User: What is the target, and where is the site?

Reply: It is an HTH cro/C1-type domain-containing protein from the Terrabacteria group, possibly a single domain of it. The modelled site spans helices and loops, mixing charged and nonpolar side chains.

User: The binder is an antibody Fv, with heavy (HC) and light (LC) chains each numbered sequentially.

Target: MFWGVGKKRSKVGKLIDRMGYTQEDLAKASKVSRNTVSKICSDPDYLPSGSVIKKIMKAIRKIDEGAKTEDYFDI

Starting Fv: VH: EVTLKESGPALVKPTQTLTLTCTFSGFSSSTNLLRIGWIRQPPGKALEWLANINLWDNEYYNPSLKNRLTISKDTSKNQVVLTMTNMDPVDTATYYCARLKGYLIVVWGQGTMVTVSS VL: DIQMTQSPSSLSASVGDRVTITCLASEDIDNELAWYQQKPGKAPKLLIYAADKLESGVPSRFSGSGSGTDYTLTISSLQPEDFATYYCQQYYSSSITFGGGTKVEIK

Modelled complex:
Amino acid sequence: MFWGVGKKRSKVGKLIDRMGYTQEDLAKASKVSRNTVSKICSDPDYLPSGSVIKKIMKAIRKIDEGAKTEDYFDI
Amino acid sequence: EVTLKESGPALVKPTQTLTLTCTFSGFSSSTNLLRIGWIRQPPGKALEWLANINLWDNEYYNPSLKNRLTISKDTSKNQVVLTMTNMDPVDTATYYCARLKGYLIVVWGQGTMVTVSS
Amino acid sequence: DIQMTQSPSSLSASVGDRVTITCLASEDIDNELAWYQQKPGKAPKLLIYAADKLESGVPSRFSGSGSGTDYTLTISSLQPEDFATYYCQQYYSSSITFGGGTKVEIK
């Protein structure tokens, strides 16, 4: 199994893995803590605060210009 | 397919600042999405990673050299520039530009030899 | 930093021999290990990533194995073009580190 051998990924996690980026990259780019980014990428059911979502989505739009919040978060 | 070409001086005097440029091409859509890094190799010795810069312009440095290194990207020219201050004869090496995916080096440039000598 | 200890530092072998090179990481790197081949005067070339996955175009005589901290590159039947220096690299940490290299020479 290629998929990180049992590694659970959110839609955000899948995006950065597919594009060849790291959770550390996303943390630095979004200015969100490493622990929070790890949870965002690893837990598909985690819904962070609105301010964290804004920061993450700003970074994601650099990769996926047309990205909408609902593409990555269940809201 | 990405191609990488290093350019810079072949000879640098001790204490001078080395500036190396990596020019990249042969990519699918956007050069600002590439992670580009630098690795060096002293003659007959092992490889040493120096720095890389990602699509968000976040910079990563070898901790032992970080106060001597600066990496930057000019996406308008498809270039990444490495600056290394206070050069010393022990810094004599072949310097490679590279494309990374995550922290894995996937494509290497041909390298440029830099000699540091009086 | 994650230290990579590569052994042996050099070896002599004949065409057709099976060659095994070992790379030990100072901590678990979750199979995020690569192997590179470097011929004199040339840039390194990626052979294997994710511990055991062959890069496109790499001959099947090359294989990688291992997990955790212990990793191995095997060349099942050494060919004349395989005489080179081999490096392992961990890419688990943003502080990228390499093994010291293994020079494979013709006996």
């Amino acid at each position: 199994m290629f998929w990180g051998v049992g590694k659970k990924r959110s839609k955000v996690g899948k995006l950065i893995d597919r594009m060849g980026y790291t959770q550390e990259d996303l943390a630095k780019a979004s200015k969100v803590s490493r622990n929070t980014v790890s949870k965002i990428c690893s837990d598909p059911d985690y819904l962070p605060s609105g301010s964290v979502i804004k920061k993450i989505m700003k970074a994601i739009r650099k990769i996926d210009e047309g990205a909408k919040t609902e593409d990555y978060f269940d809201i | 397919e990405v191609t990488l070409k290093e350019s810079g001086p072949a000879l640098v005097k001790p204490t001078q600042t080395l500036t190396l440029t990596c020019t990249f091409s042969g990519f699918s859509s956007s050069t600002n999405l590439l992670r580009i890094g630098w690795i060096r190799q002293p003659p007959g010795k092992a490889l040493e990673w120096l720095a890389n810069i990602n699509l968000w312009d976040n910079e990563y440095y070898n901790p032992s050299l970080k106060n001597r290194l600066t990496i930057s990207k000019d996406t308008s020219k498809n270039q990444v520039v490495l600056t290394m201050t206070n050069m010393d004869p022990v810094d004599t090496a072949t310097y490679y530009c590279a494309r990374l995916k995550g922290y894995l080096i996937v494509v290497w440039g041909q390298g440029t030899m830099v000699t540091v000598s009086s | 930093d994650i230290q990579m200890t590569q052994s042996p530092s050099s070896l002599s072998a004949s065409v057709g021999d099976r060659v095994t090179i070992t790379c030990l990481a100072s901590e678990d790197i979750d199979n995020e290990l690569a192997w590179y081949q470097q011929k004199p005067g040339k840039a390194p070339k990626l052979l294997i990533y994710a511990a055991d996955k062959l890069e496109s175009g790499v001959p099947s005589r090359f294989s990688g194995s291992g997990s955790g901290t212990d990793y191995t590159l095997t060349i099942s039947s050494l060919q004349p073009e395989d005489f080179a220096t081999y490096y392992c690299q961990q890419y688990y940490s943003s502080s990228i580190t390499f093994g010291g290299g293994t020079k494979v020479e013709i006996k």

How are mutations judged?

Reply: Every structure and binding verdict here comes from computation rather than experiment. Each step is compared with the parent sequence, the best design so far. Residues without HC or LC belong to the target.

User: HC L55 rests against Y21, K62 and I63, and LC S94 hydrogen-bonds to E24. What consequence do L to K at HC position 55 and S to R at LC position 94 have?

Reply: Predicted binding becomes much weaker, so both are dropped. No reliable pose emerges. Lysine may be unwelcome beside K62 and nonpolar I63, but either mutation could be responsible.

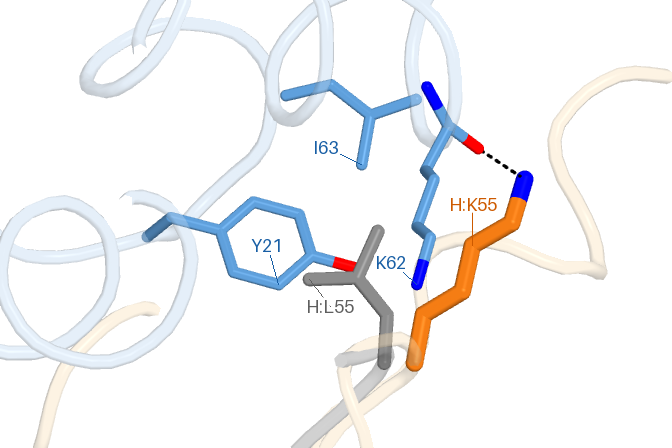
L to K at HC position 55 near Y21, K62 and I63, with the old side chain gray, the new orange and target residues blue. Dashes in these pictures mark polar contacts in a single prediction; the text goes by what most predictions agree on, which may be fewer bonds.

User: HC W56 touches Y21, D25, L26, A29, A59, K62 and I63 and hydrogen-bonds to A59's backbone. HC Y103 hydrogen-bonds to T22 and E24. Would W to Y at HC position 56 with Y to H at HC position 103 be preferred?

Reply: No, the parent sequence is predicted to bind far better and stays. The variant cannot be placed confidently. Smaller rings plausibly fall short of these contacts.

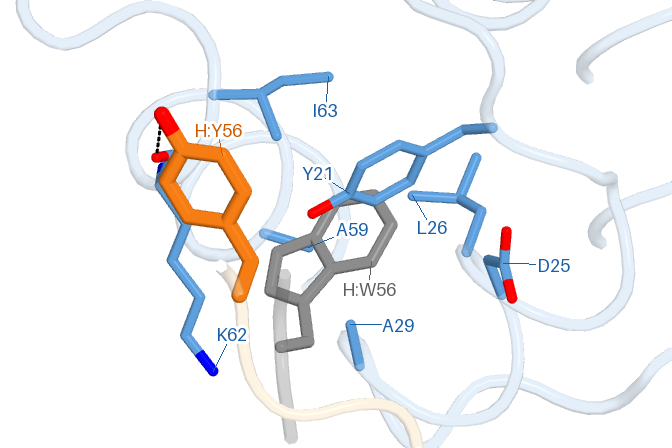
W to Y at HC position 56, near Y21, A29, A59 and I63.

User: HC R35 forms a salt bridge with D25. Your verdict on R to S at HC position 35: help, hindrance or neither?

Reply: Neither, by prediction, so arginine stays. Serine only grazes Y21, and HC Y60 loses its bond to D25's backbone. The salt bridge may barely repay the cost of shedding water.

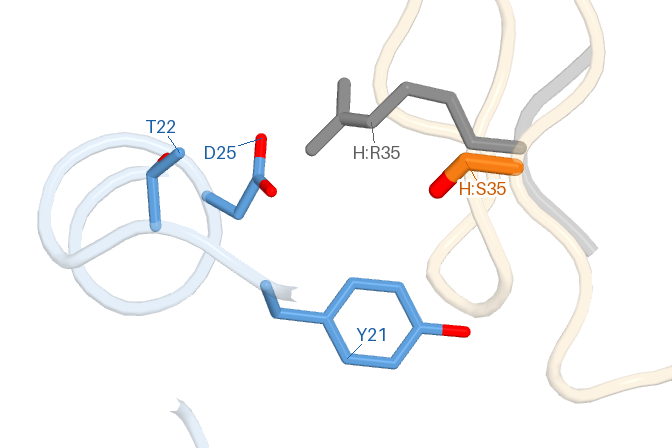
R to S at HC position 35, near Y21, T22 and D25.

User: HC N58 hydrogen-bonds to D25's backbone and touches K28. N to V at HC position 58: keep or toss?

Reply: Keep; predicted binding improves. Valine lies against K28 and A29. HC L33 gains contact with M19 and I63, and HC N54 with Y21, while HC L55 leaves K62. A small nonpolar group probably suits alanine and lysine's hydrocarbon stem.

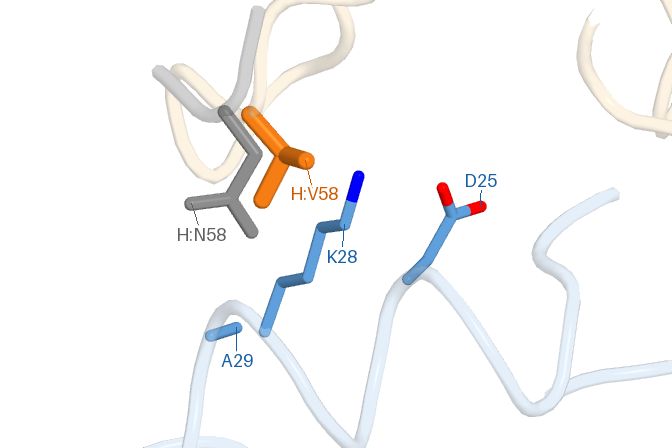
N to V at HC position 58, near D25, K28 and A29.

User: HC N54 touches Y21 and hydrogen-bonds to D25, while HC Y103 bonds to T22 and E24. True or false: N to D at HC position 54 with Y to F at HC position 103 outperforms the parent sequence.

Reply: False, it is expected to underperform badly and is discarded. No dependable pose appears. Aspartate may repel D25, and phenylalanine lacks tyrosine's hydrogen-bonding hydroxyl.

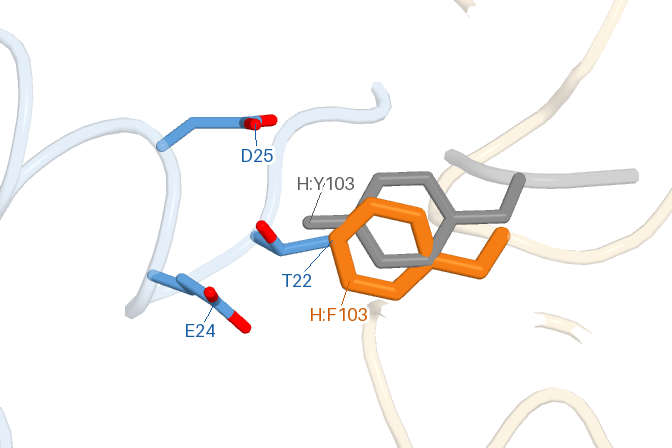
Y to F at HC position 103, near T22, E24 and D25.

User: HC T31 has no lasting contact, and HC Y103 retains those bonds. Say what T to F at HC position 31 with Y to L at HC position 103 does.

Reply: It greatly loosens the modelled interaction, so neither is kept. Phenylalanine finds no steady partner, and leucine touches T22 without either hydrogen bond. Losing those bonds is the likely cause, though it is not isolated.

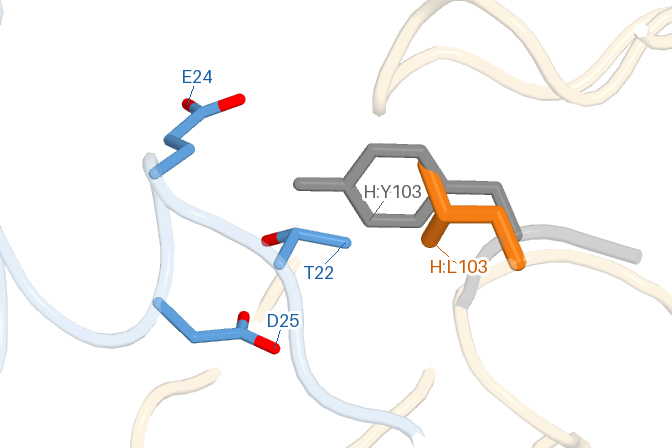
Y to L at HC position 103, near T22, E24 and D25.

User: What consequence does N to Q at HC position 54 have, given asparagine's contact with Y21 and bond to D25?

Reply: Computed binding becomes weaker, and asparagine stays. Glutamine touches D25 but loses the hydrogen bond and the Y21 contact. Its extra carbon probably misplaces the amide.

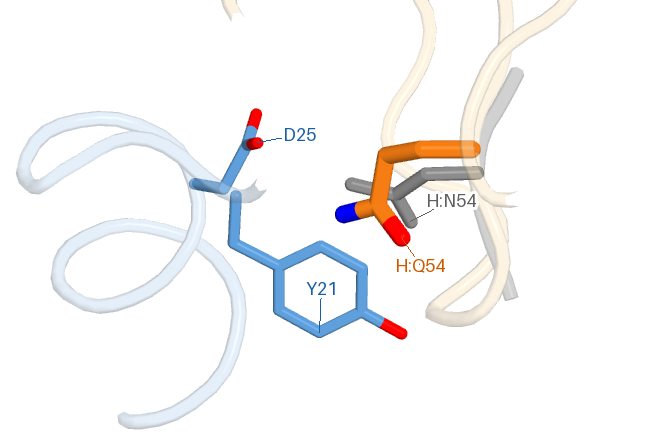
N to Q at HC position 54, near Y21 and D25.

User: HC L34 has no steady contact, and HC L55 now leans on Y21. Would L to G at HC position 34 with L to V at HC position 55 be preferred?

Reply: Yes, it is predicted to bind far better and becomes the parent sequence. The glycine backbone hydrogen-bonds to Y21, and valine meets Y21, K62 and I63. HC L33 leaves M19 and I63, and HC W56 leaves L26. Less bulk may let the loops settle around Y21, but neither mutation earns the credit alone.

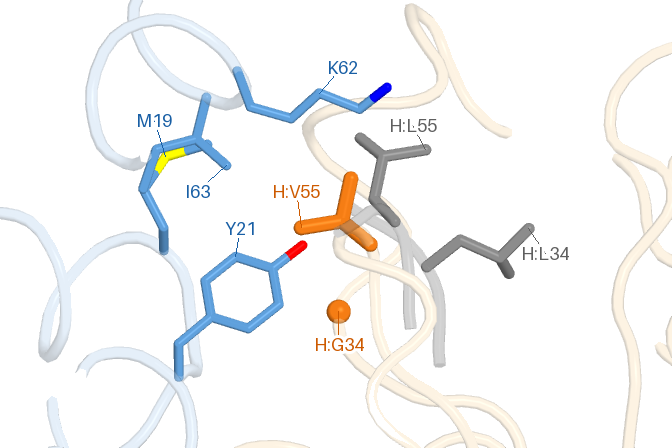
L to V at HC position 55 and L to G at HC position 34, near M19, Y21, K62 and I63.

User: HC T31 now grazes M19, Y21 and I63, and HC G102 bonds backbone to backbone with G20. Are T to A at HC position 31 and G to S at HC position 102 a help, a hindrance or neither?

Reply: A predicted help, and both carry forward. Alanine touches I63 and hydrogen-bonds through its backbone to Y21, while serine preserves the G20 bond. HC N54 loses contact with Y21, and HC V55 with I63. Alanine may allow a closer approach, though serine could also contribute.

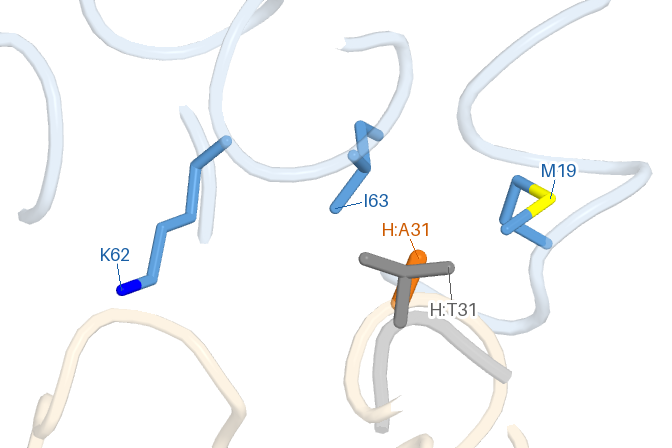
T to A at HC position 31, near M19, K62 and I63.

User: LC Y49, in the framework, touches M1. Y to W at LC position 49: keep or toss?

Reply: Either; predicted binding is about the same, so tyrosine remains. Tryptophan touches W3 instead, apparently an even trade.

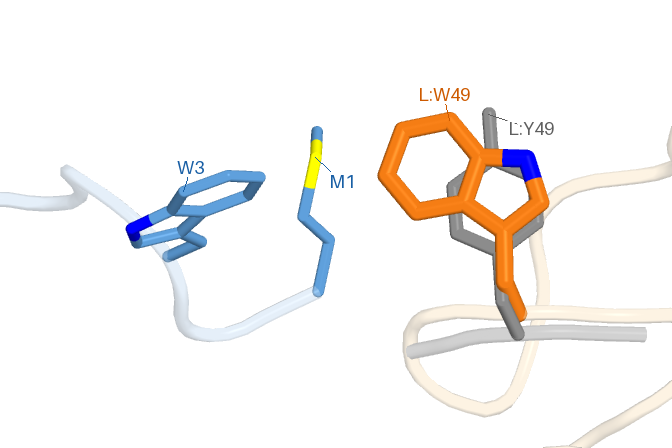
Y to W at LC position 49, near M1 and W3.

User: HC W56 retains its broad packing and its bond to A59, and HC V58 touches K28 and A29. True or false: W to I at HC position 56 with V to D at HC position 58 outperforms the parent sequence.

Reply: False, predicted binding is far worse, and both are dropped. There is no trustworthy pose. Isoleucine cannot supply tryptophan's breadth or ring NH, and aspartate may be costly against A29.

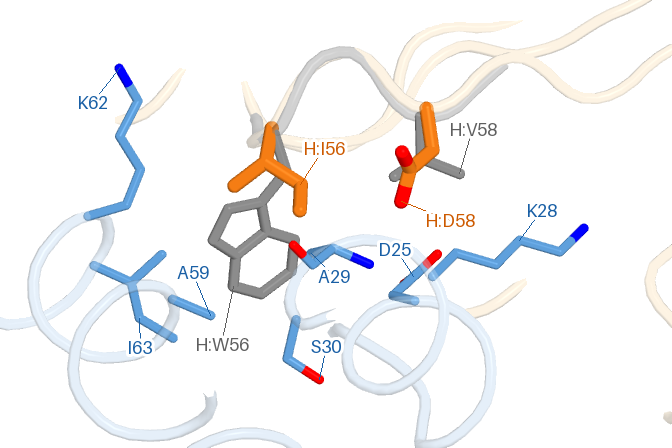
W to I at HC position 56 and V to D at HC position 58, near K28, A29, A59 and I63.

User: HC Y60 touches E24 and K28 and hydrogen-bonds to D25's side chain and backbone. HC L104 touches M1. Say what Y to H at HC position 60 with L to Y at HC position 104 does.

Reply: It sharply loosens the predicted interaction, so the parent sequence stands. Placement is uncertain. Histidine may not reach D25, or the new tyrosine may crowd M1.

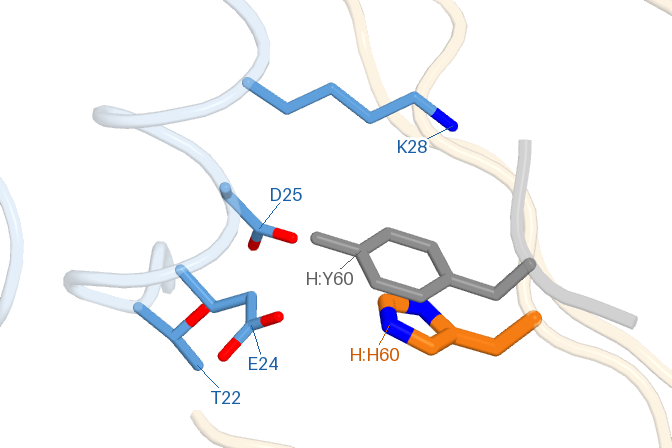
Y to H at HC position 60, near E24, D25 and K28.

User: HC W56 lies among Y21, D25, A29, A59, K62 and I63. What consequence does W to Y at HC position 56 have alone?

Reply: Expected binding becomes much weaker, so tryptophan stays. No convincing pose forms even with HC Y103 intact. This suggests the pocket needs the larger double ring, its bond to A59, or both.

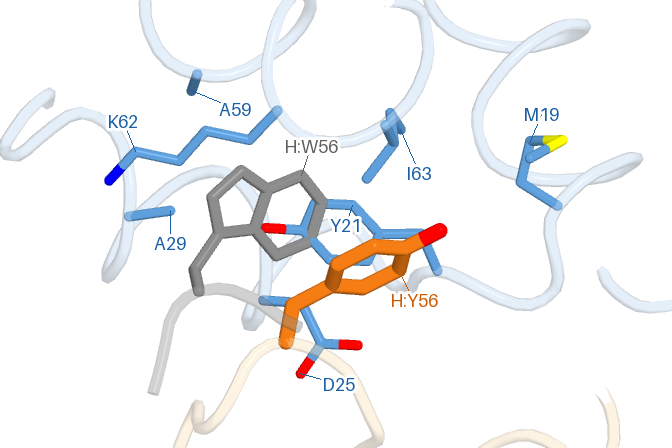
W to Y at HC position 56, near Y21, D25, A59 and K62.

User: Would Y to R at LC position 49, replacing the tyrosine against M1, be preferred?

Reply: No; neither is predicted to bind better, and tyrosine stays. Arginine makes no lasting contact, so this position seems to contribute little.

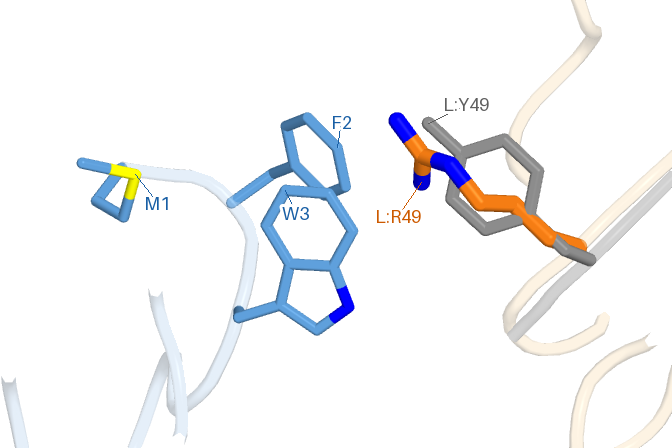
Y to R at LC position 49, near M1, F2 and W3.

User: HC V58 touches K28 and A29, and HC K101 touches G20. Your verdict on V to F at HC position 58 with K to L at HC position 101?

Reply: A large predicted hindrance, so neither is kept. Both positions retain their partners, but HC Y60 loses its E24 contact and its bond to D25's backbone, and LC S94 loses its bond to E24. Phenylalanine's bulk may displace neighbours, though leucine could share the blame.

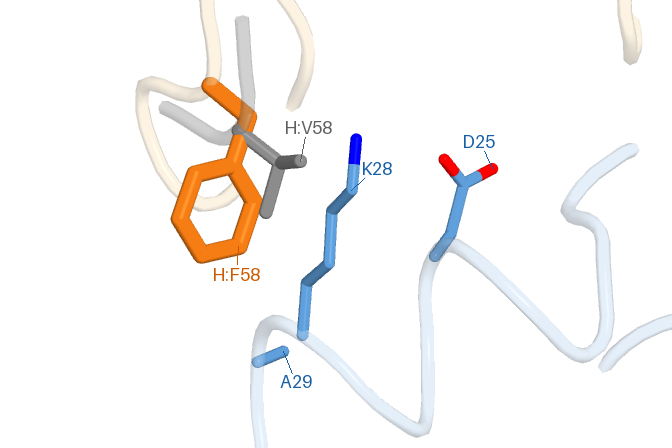
V to F at HC position 58, near D25, K28 and A29.

User: Which design comes out best?

Reply: This one: VH: EVTLKESGPALVKPTQTLTLTCTFSGFSSSANLGRIGWIRQPPGKALEWLANINVWDVEYYNPSLKNRLTISKDTSKNQVVLTMTNMDPVDTATYYCARLKSYLIVVWGQGTMVTVSS VL: DIQMTQSPSSLSASVGDRVTITCLASEDIDNELAWYQQKPGKAPKLLIYAADKLESGVPSRFSGSGSGTDYTLTISSLQPEDFATYYCQQYYSSSITFGGGTKVEIK

It carries HC A31, G34, V55, V58 and S102, and is predicted to bind far better than the start.

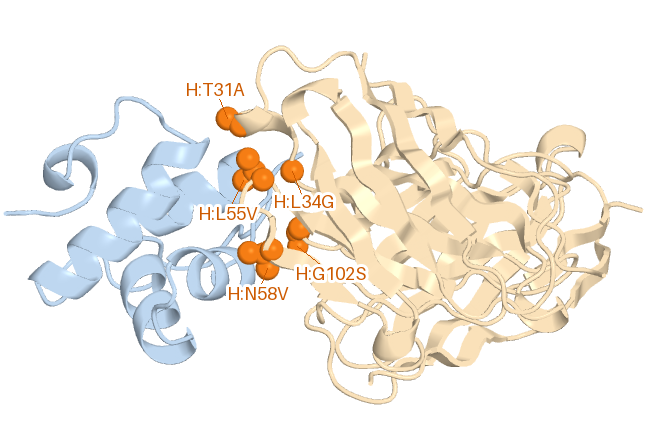
The final complex, with the target pale blue, the binder pale orange and changed side chains as orange spheres.

User: What does this target want from a binder?

Reply: The predictions most clearly favor tryptophan at HC 56, packed among Y21, A29, A59 and I63. They also favor asparagine's short amide at HC 54 for D25, and compact, nonpolar valine at HC 58 against K28 and A29.

Paired mutations suggest keeping hydrogen-bonding tyrosines at HC 60 and HC 103 for T22, E24 and D25, and small residues at HC 31, 34 and 55 around Y21. LC 49 tolerates both replacements tried, and the HC 35 salt bridge appears dispensable.

The predictions discourage shrinking HC 56 or lengthening HC 54. Less certainly, they disfavor added charge at HC 54, 55 or 58 or LC 94, and a bulky ring at HC 58.